Side-chain replacements in a minibinder for a MarR family regulator

Target, a bacterial MarR family transcriptional regulator: MAEICIKRIYEAAEPDDGFRVLVDRLWPRGISKSRAALADWWKDIAPSPELRTWFGHKAEHFAEFAEKYRVELSTGTAGPTHMVTVAEHLKAGENITLLYGAKDPEINHARVLREWMYAMMDK

Starting binder, 81 residues: MKTDEELAAEFRKLTAEEVERNFYAAILLQRFRERGFENLKRRGPATPEVRRRHERQARHFADLIRVANRVARAKGAPPSR

The binder's second helix lies across a largely nonpolar target patch of Pro80, Met83, Val84 and Met120, and extends to target Glu67 and Val71. Its third helix meets target Thr75. All structures and binding outcomes here come from computation, not experiment. Each variant is built on and compared with the current lead, initially the starting binder. Residues belong to the binder unless marked as the target's.

1. Would Arg43Tyr + Arg53His make the complex more or less stable? Arg43 forms a salt bridge with target Glu67, and Arg53 hydrogen-bonds to target Thr75. Prediction: Far less stable. No reliable pose emerges. Losing the salt bridge may contribute, but the two effects are not separated.

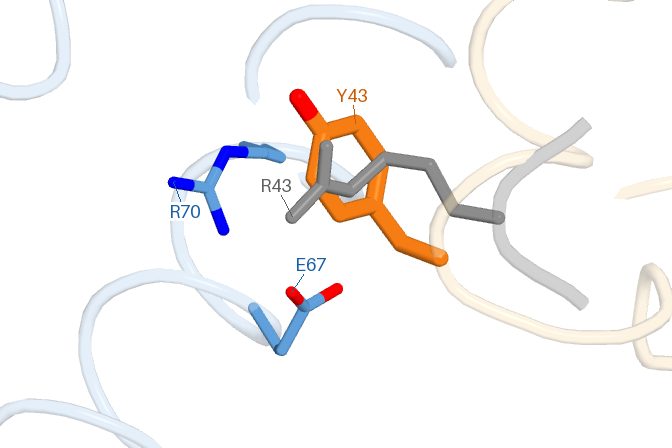
Arg43Tyr on the lead's pose near target Glu67 and Arg70, with the old side chain gray, the new one orange and target residues blue. These views use one predicted model apiece and draw its polar contacts as dashes; the text goes by what most predictions agree on, which may be fewer bonds.

2. What happens to binding with Phe32His + Arg43Glu? Phe32 covers target Pro80, Met83, Val84, Ala87 and Met120, while Arg43 pairs with target Glu67. Prediction: Binding decreases sharply. The binder cannot be placed with confidence. Polar histidine on a greasy patch and glutamate facing another acid are both plausible causes.

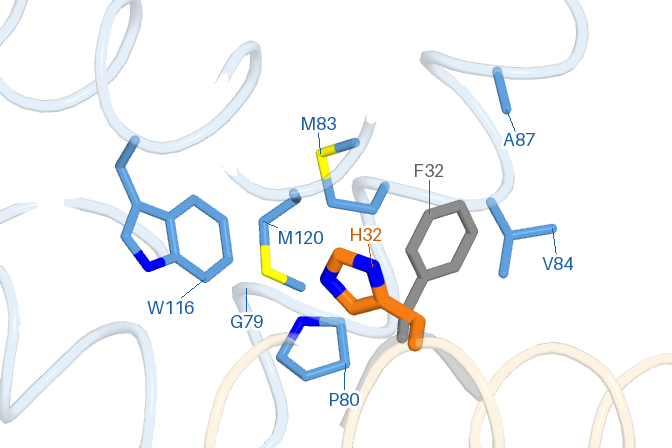
Phe32His on the lead's pose, with target Gly79, Pro80, Met83, Val84, Ala87, Trp116 and Met120.

3. Does binding go down after Leu29Ala + Phe32Ile? Leu29 touches target Pro80 and Thr81, and Phe32 occupies the nonpolar patch. Prediction: No, it goes up greatly, and this becomes the current lead. Ala29 keeps target Pro80, and Ile32 meets target Pro80, Met83, Val84 and Met120. Gln57 gains hydrogen bonds to the target backbone at Ser74 and Gly76, while Arg33, Asn39 and Val50 lose contacts. Together, the smaller side chains may let the helices settle better.

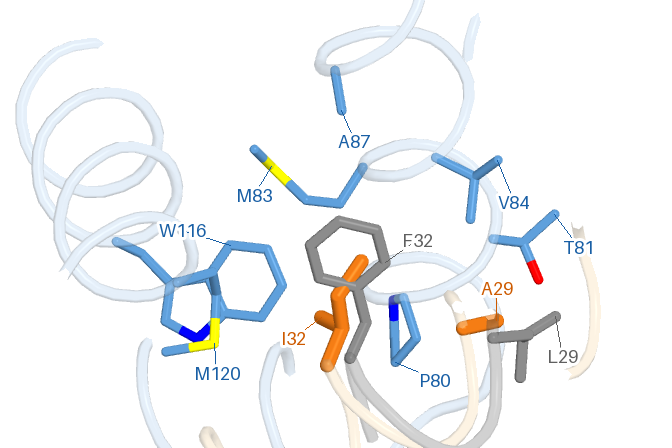
Leu29Ala + Phe32Ile among target Pro80, Thr81, Met83, Val84 and Met120.

4. Which direction does binding move with Ala25Ile + Leu40Phe? Ala25 grazes target Val84, and Leu40 rests against target Val71 and Ser74. Prediction: Steeply downward. Ile25 contacts target Val84 and Arg21 pairs with target Glu88, but Phe40 keeps only target Val71. Ile32 and Arg35 lose target Met120, and Gln57 its bond to target Ser74, suggesting that added bulk unseats the helices.

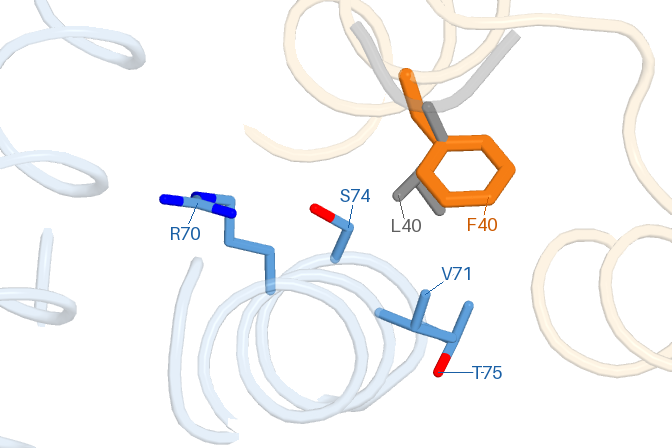
Leu40Phe beside target Arg70, Val71, Ser74 and Thr75.

5. Does Arg33Ala strengthen binding? Arg33 only brushes target Pro80. Prediction: Yes, it strengthens binding, and the replacement joins the current lead. Ala33 sits against target Pro80, whose nonpolar ring probably suits a methyl group better than a long, charged chain.

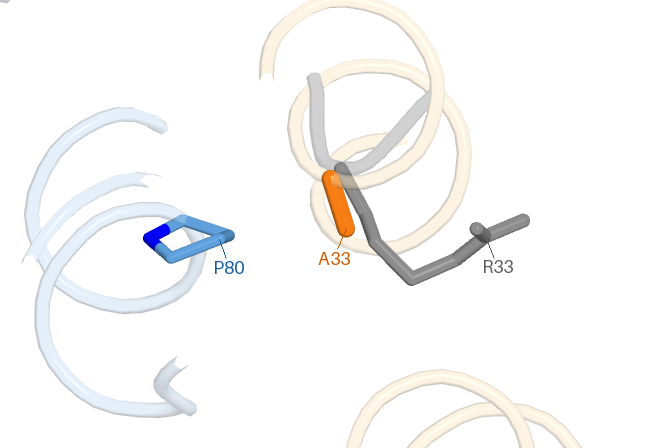
Arg33Ala beside target Pro80.

6. Would Arg53His make the complex more or less stable? Arg53 leans on target Thr75. Prediction: About equally stable, so the lead is unchanged. His53 scarcely reaches that threonine, suggesting the contact contributes little.

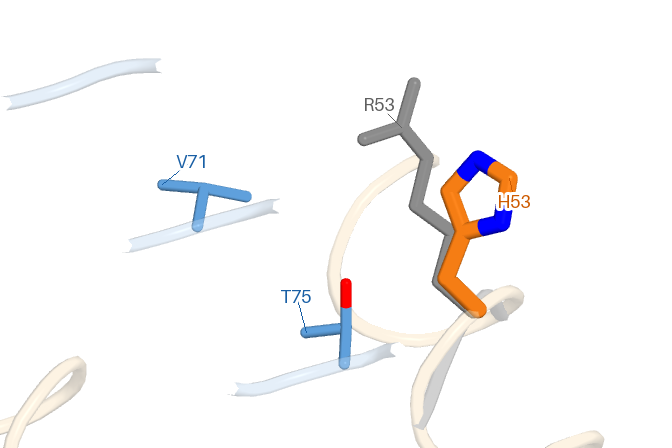
Arg53His near target Val71 and Thr75.

7. What happens to binding with Ala25Ile + Arg35Met? Ala25 skims target Val84, while Arg35 touches target Met120 and forms a salt bridge with target Asp122. Prediction: Binding stays put. Ile25 meets target Val84, Met35 lies against target Met120 and Lys123, and Arg21 pairs with target Glu88. These contacts may offset the lost bridge.

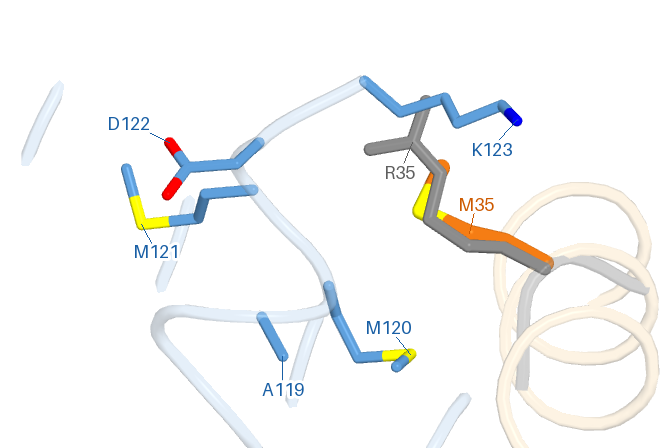
Arg35Met beside target Ala119 through Lys123.

8. Does binding go down after Asn39Ser + Arg53Glu? Asn39 lightly touches target Ala119 and Met120, and Arg53 contacts target Thr75. Prediction: No, it stays level. Ser39 has no lasting contact, while Glu53 still meets the threonine, so positive charge seems unnecessary there.

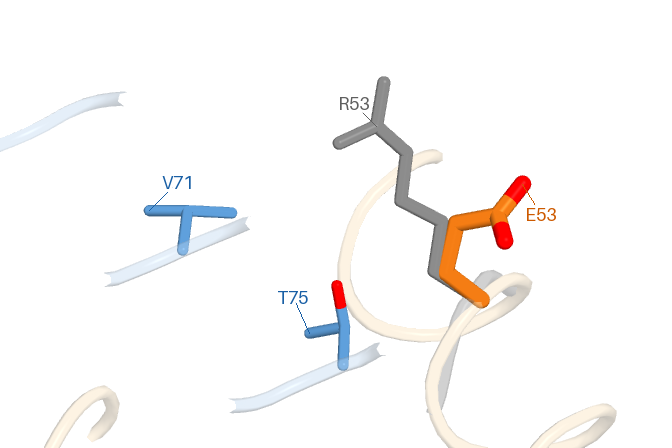
Arg53Glu near target Val71 and Thr75.

9. Which way does binding move with Arg35Met + Arg53Asp? Arg35 engages target Met120 and Asp122, and Arg53 target Thr75. Prediction: Far downward. There is no dependable pose, so contacts cannot explain it. Met35 is tolerated alongside Ile25; here, aspartate's poor helix-forming tendency or the combination may be responsible.

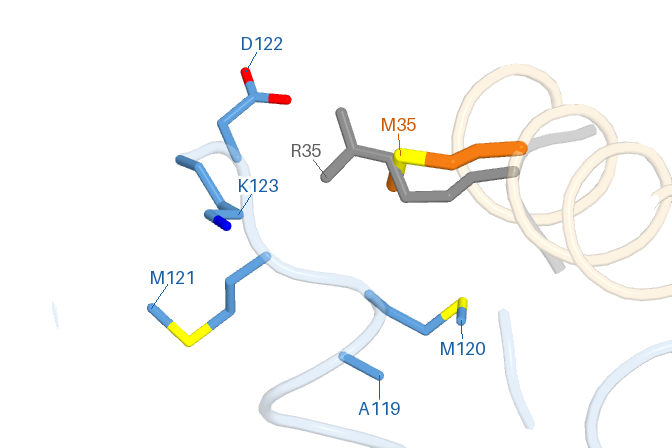
Arg35Met on the lead's pose, with target Ala119 through Lys123.

10. Does Leu40Gly + His60Tyr strengthen binding? Leu40 contacts target Val71 and Ser74, and His60 target Thr77. Prediction: No, binding gets much weaker. Tyr60 retains the threonine, but Gly40 holds nothing steadily. Lost packing and a looser helix are likely costs, though tyrosine may share the blame.

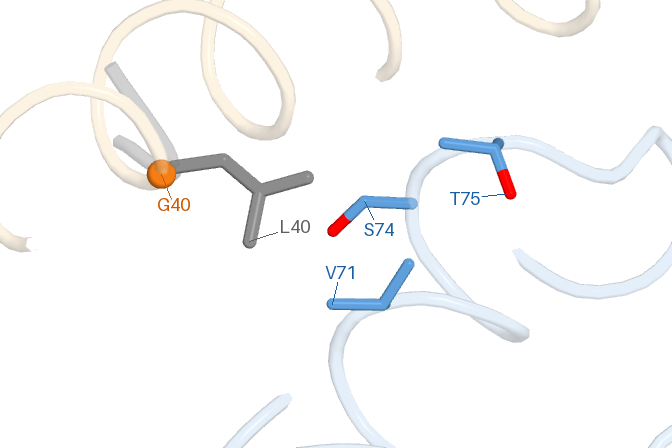
Leu40Gly beside target Val71, Ser74 and Thr75.

11. Would Leu28Val make the complex more or less stable? Leu28 rests on target Val84. Prediction: About equally stable. Val28 keeps that contact, so a shorter nonpolar chain appears sufficient.

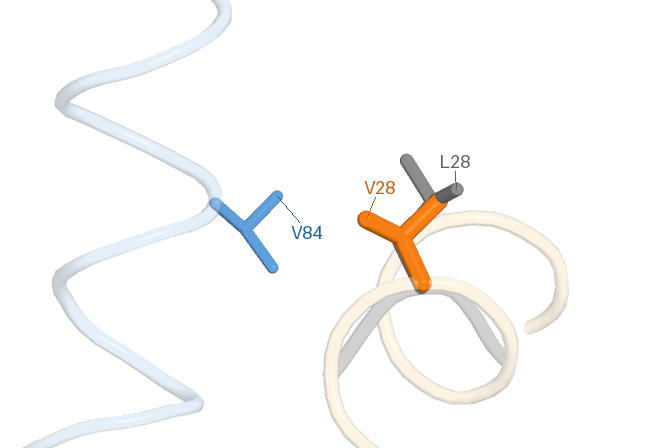
Leu28Val beside target Val84.

12. What happens to binding with Gln57Ser? Gln57 hydrogen-bonds to the target backbone at Ser74 and Gly76. Prediction: Binding stays put. Ser57 keeps the bond to target Gly76, which may be enough, even though Arg35 loses its bridge to target Asp122.

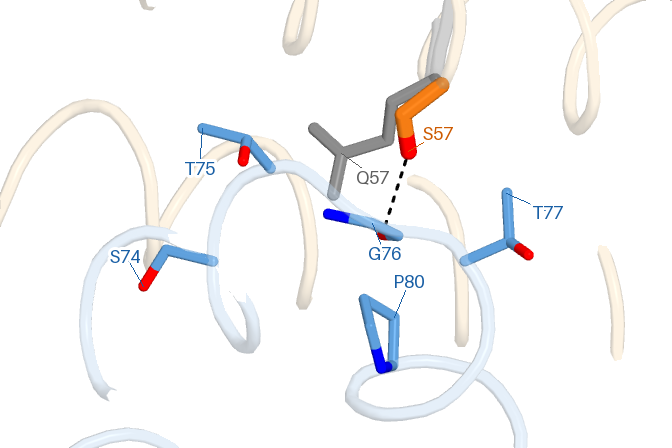
Gln57Ser with target Ser74 through Thr77 and Pro80.

13. Does binding go down after Gly36Ala + Phe61Ala? Gly36 just reaches target Ser74 and Met120, and Phe61 lies against target Thr77 and Pro80. Prediction: Yes, a long way. The pose is too uncertain to read. Crowding at position 36, loss of the aromatic ring, or both could be the cause.

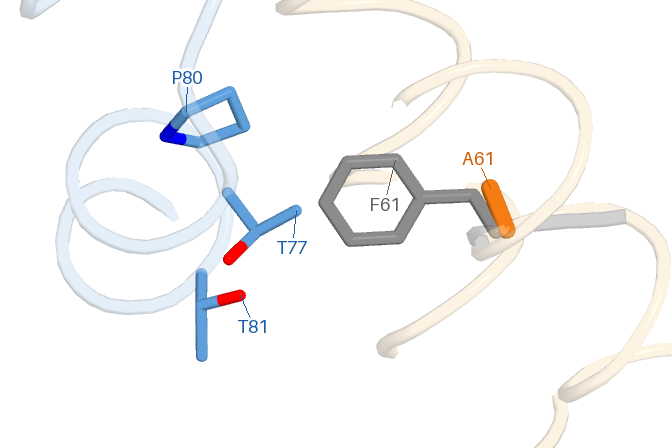
Phe61Ala on the lead's pose, with target Thr77, Pro80 and Thr81.

14. Which direction does binding move with Gly36Leu + Gln57Lys? Gly36 grazes target Ser74 and Met120, and Gln57 bonds to target Ser74 and Gly76. Prediction: Sharply downward. Leu36 reaches target Ser74, Pro80, Trp116 and Met120, and Lys57 keeps only the hydrogen bond to target Ser74. Arg35 loses its salt bridge and Leu40 leaves target Val71, so the new contacts may come at the expense of overall fit.

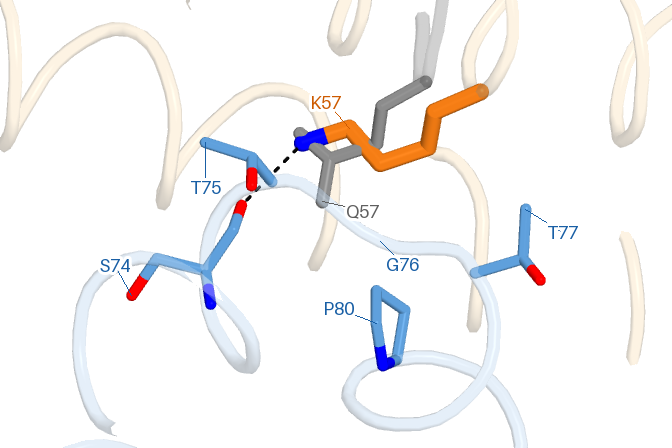
Gln57Lys with target Ser74 through Thr77 and Pro80.

15. Does Gln30Arg + Ala77Gly strengthen binding? Neither original residue touches the target consistently. Prediction: No, binding stays about the same. The new residues also stay clear of the target, which probably explains it.

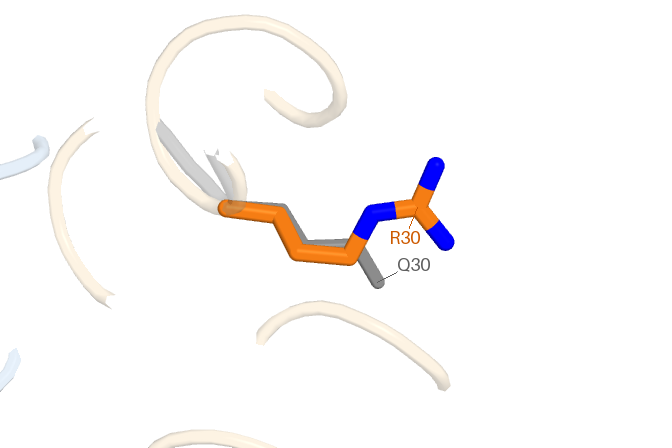
Gln30Arg, with no target residue near enough to draw.

16. Would Arg35Ala make the complex more or less stable? Arg35 lies along target Met120 and pairs with target Asp122. Prediction: Much less stable. Ala35 keeps neither contact, and the binder shifts. Since methionine is tolerated here in one of its two pairings, reach may matter more than charge.

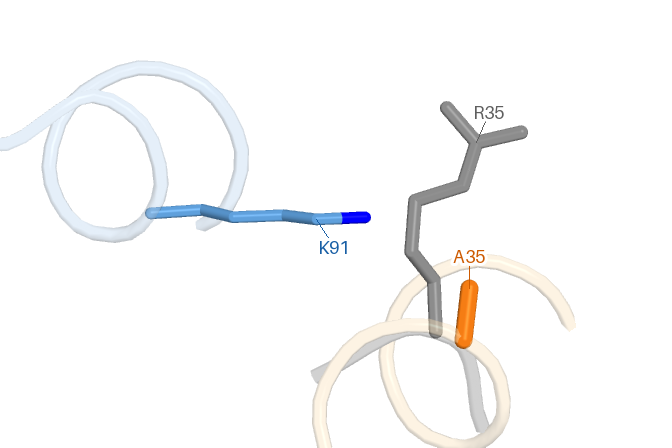
Arg35Ala with target Lys91, the earlier binder overlaid on the variant's pose.

17. What happens to binding with Glu34Arg + Gln57Pro? Glu34 has no regular target partner, while Gln57 bonds to target Ser74 and Gly76. Prediction: Binding decreases. Arg34 remains unengaged, Asn39 gains target Met120, and Pro57 touches target Thr75 and Gly76 without hydrogen bonds. Proline cannot donate them and may also distort the third helix.

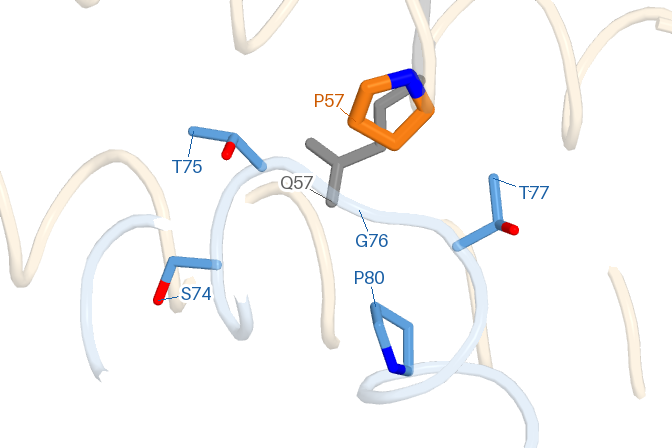
Gln57Pro with target Ser74 through Thr77 and Pro80.

18. Does binding go down after Ala25Met? Ala25 hardly reaches target Val84. Prediction: No, it stays level. Met25 makes fuller contact with that valine, but extra packing here apparently adds little.

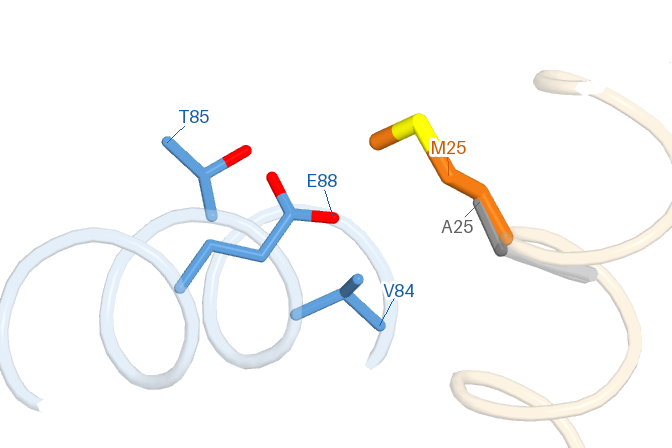
Ala25Met near target Val84, Thr85 and Glu88.

19. Which way does binding move with Gln57Ser + Asp63Asn? Gln57 bonds to target Ser74 and Gly76, while Asp63 has no persistent contact. Prediction: Nowhere; it stays flat. Ser57 again bonds to target Gly76, which seems sufficient, and Asn63 stays out of the interface.

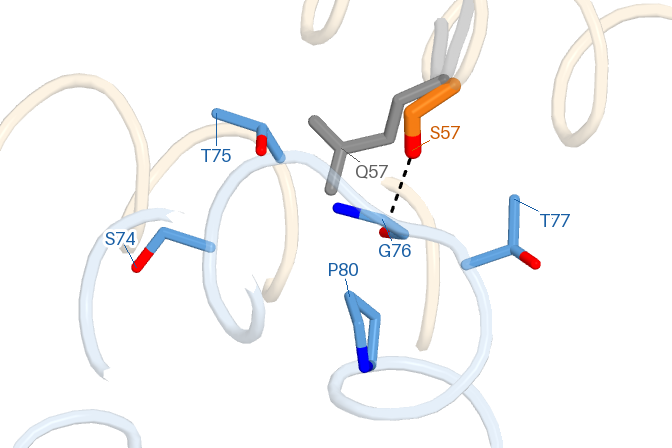
Gln57Ser beside target Ser74 through Thr77 and Pro80.

The best design overall is variant 5, carrying Leu29Ala + Phe32Ile + Arg33Ala. Its interface is modelled with confidence, and it is predicted to bind far better than the starting binder.

Final sequence: MKTDEELAAEFRKLTAEEVERNFYAAILAQRIAERGFENLKRRGPATPEVRRRHERQARHFADLIRVANRVARAKGAPPSR

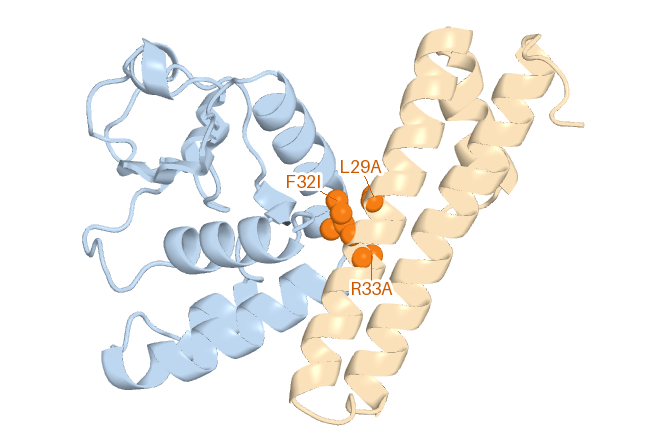
The whole final complex, with the target pale blue, the binder pale orange and side chains that differ from the start as orange spheres.

What does this target want from a binder? The predictions favor compact nonpolar side chains around target Pro80: alanine at 33, and Ala29 with Ile32, tested only as a pair. Leucine or valine at 28 covers target Val84. They also favor a long side chain at 35, most dependably arginine, reaching target Met120, and glutamine or serine at 57 to hydrogen-bond with the backbone of target Gly76.

On the evidence of paired replacements only, the predictions favor keeping tiny Gly36, aliphatic Leu40 against target Val71, positive Arg43 opposite target Glu67, and aromatic Phe61 over target Thr77 and Pro80. Position 25 accepts methionine and position 53 histidine or glutamate, without gain. The predictions disfavor alanine at 35, along with combinations that put histidine at 32, enlarge 36, greatly resize 40, remove the positive charge at 43, or bring aspartate to 53 or proline to 57.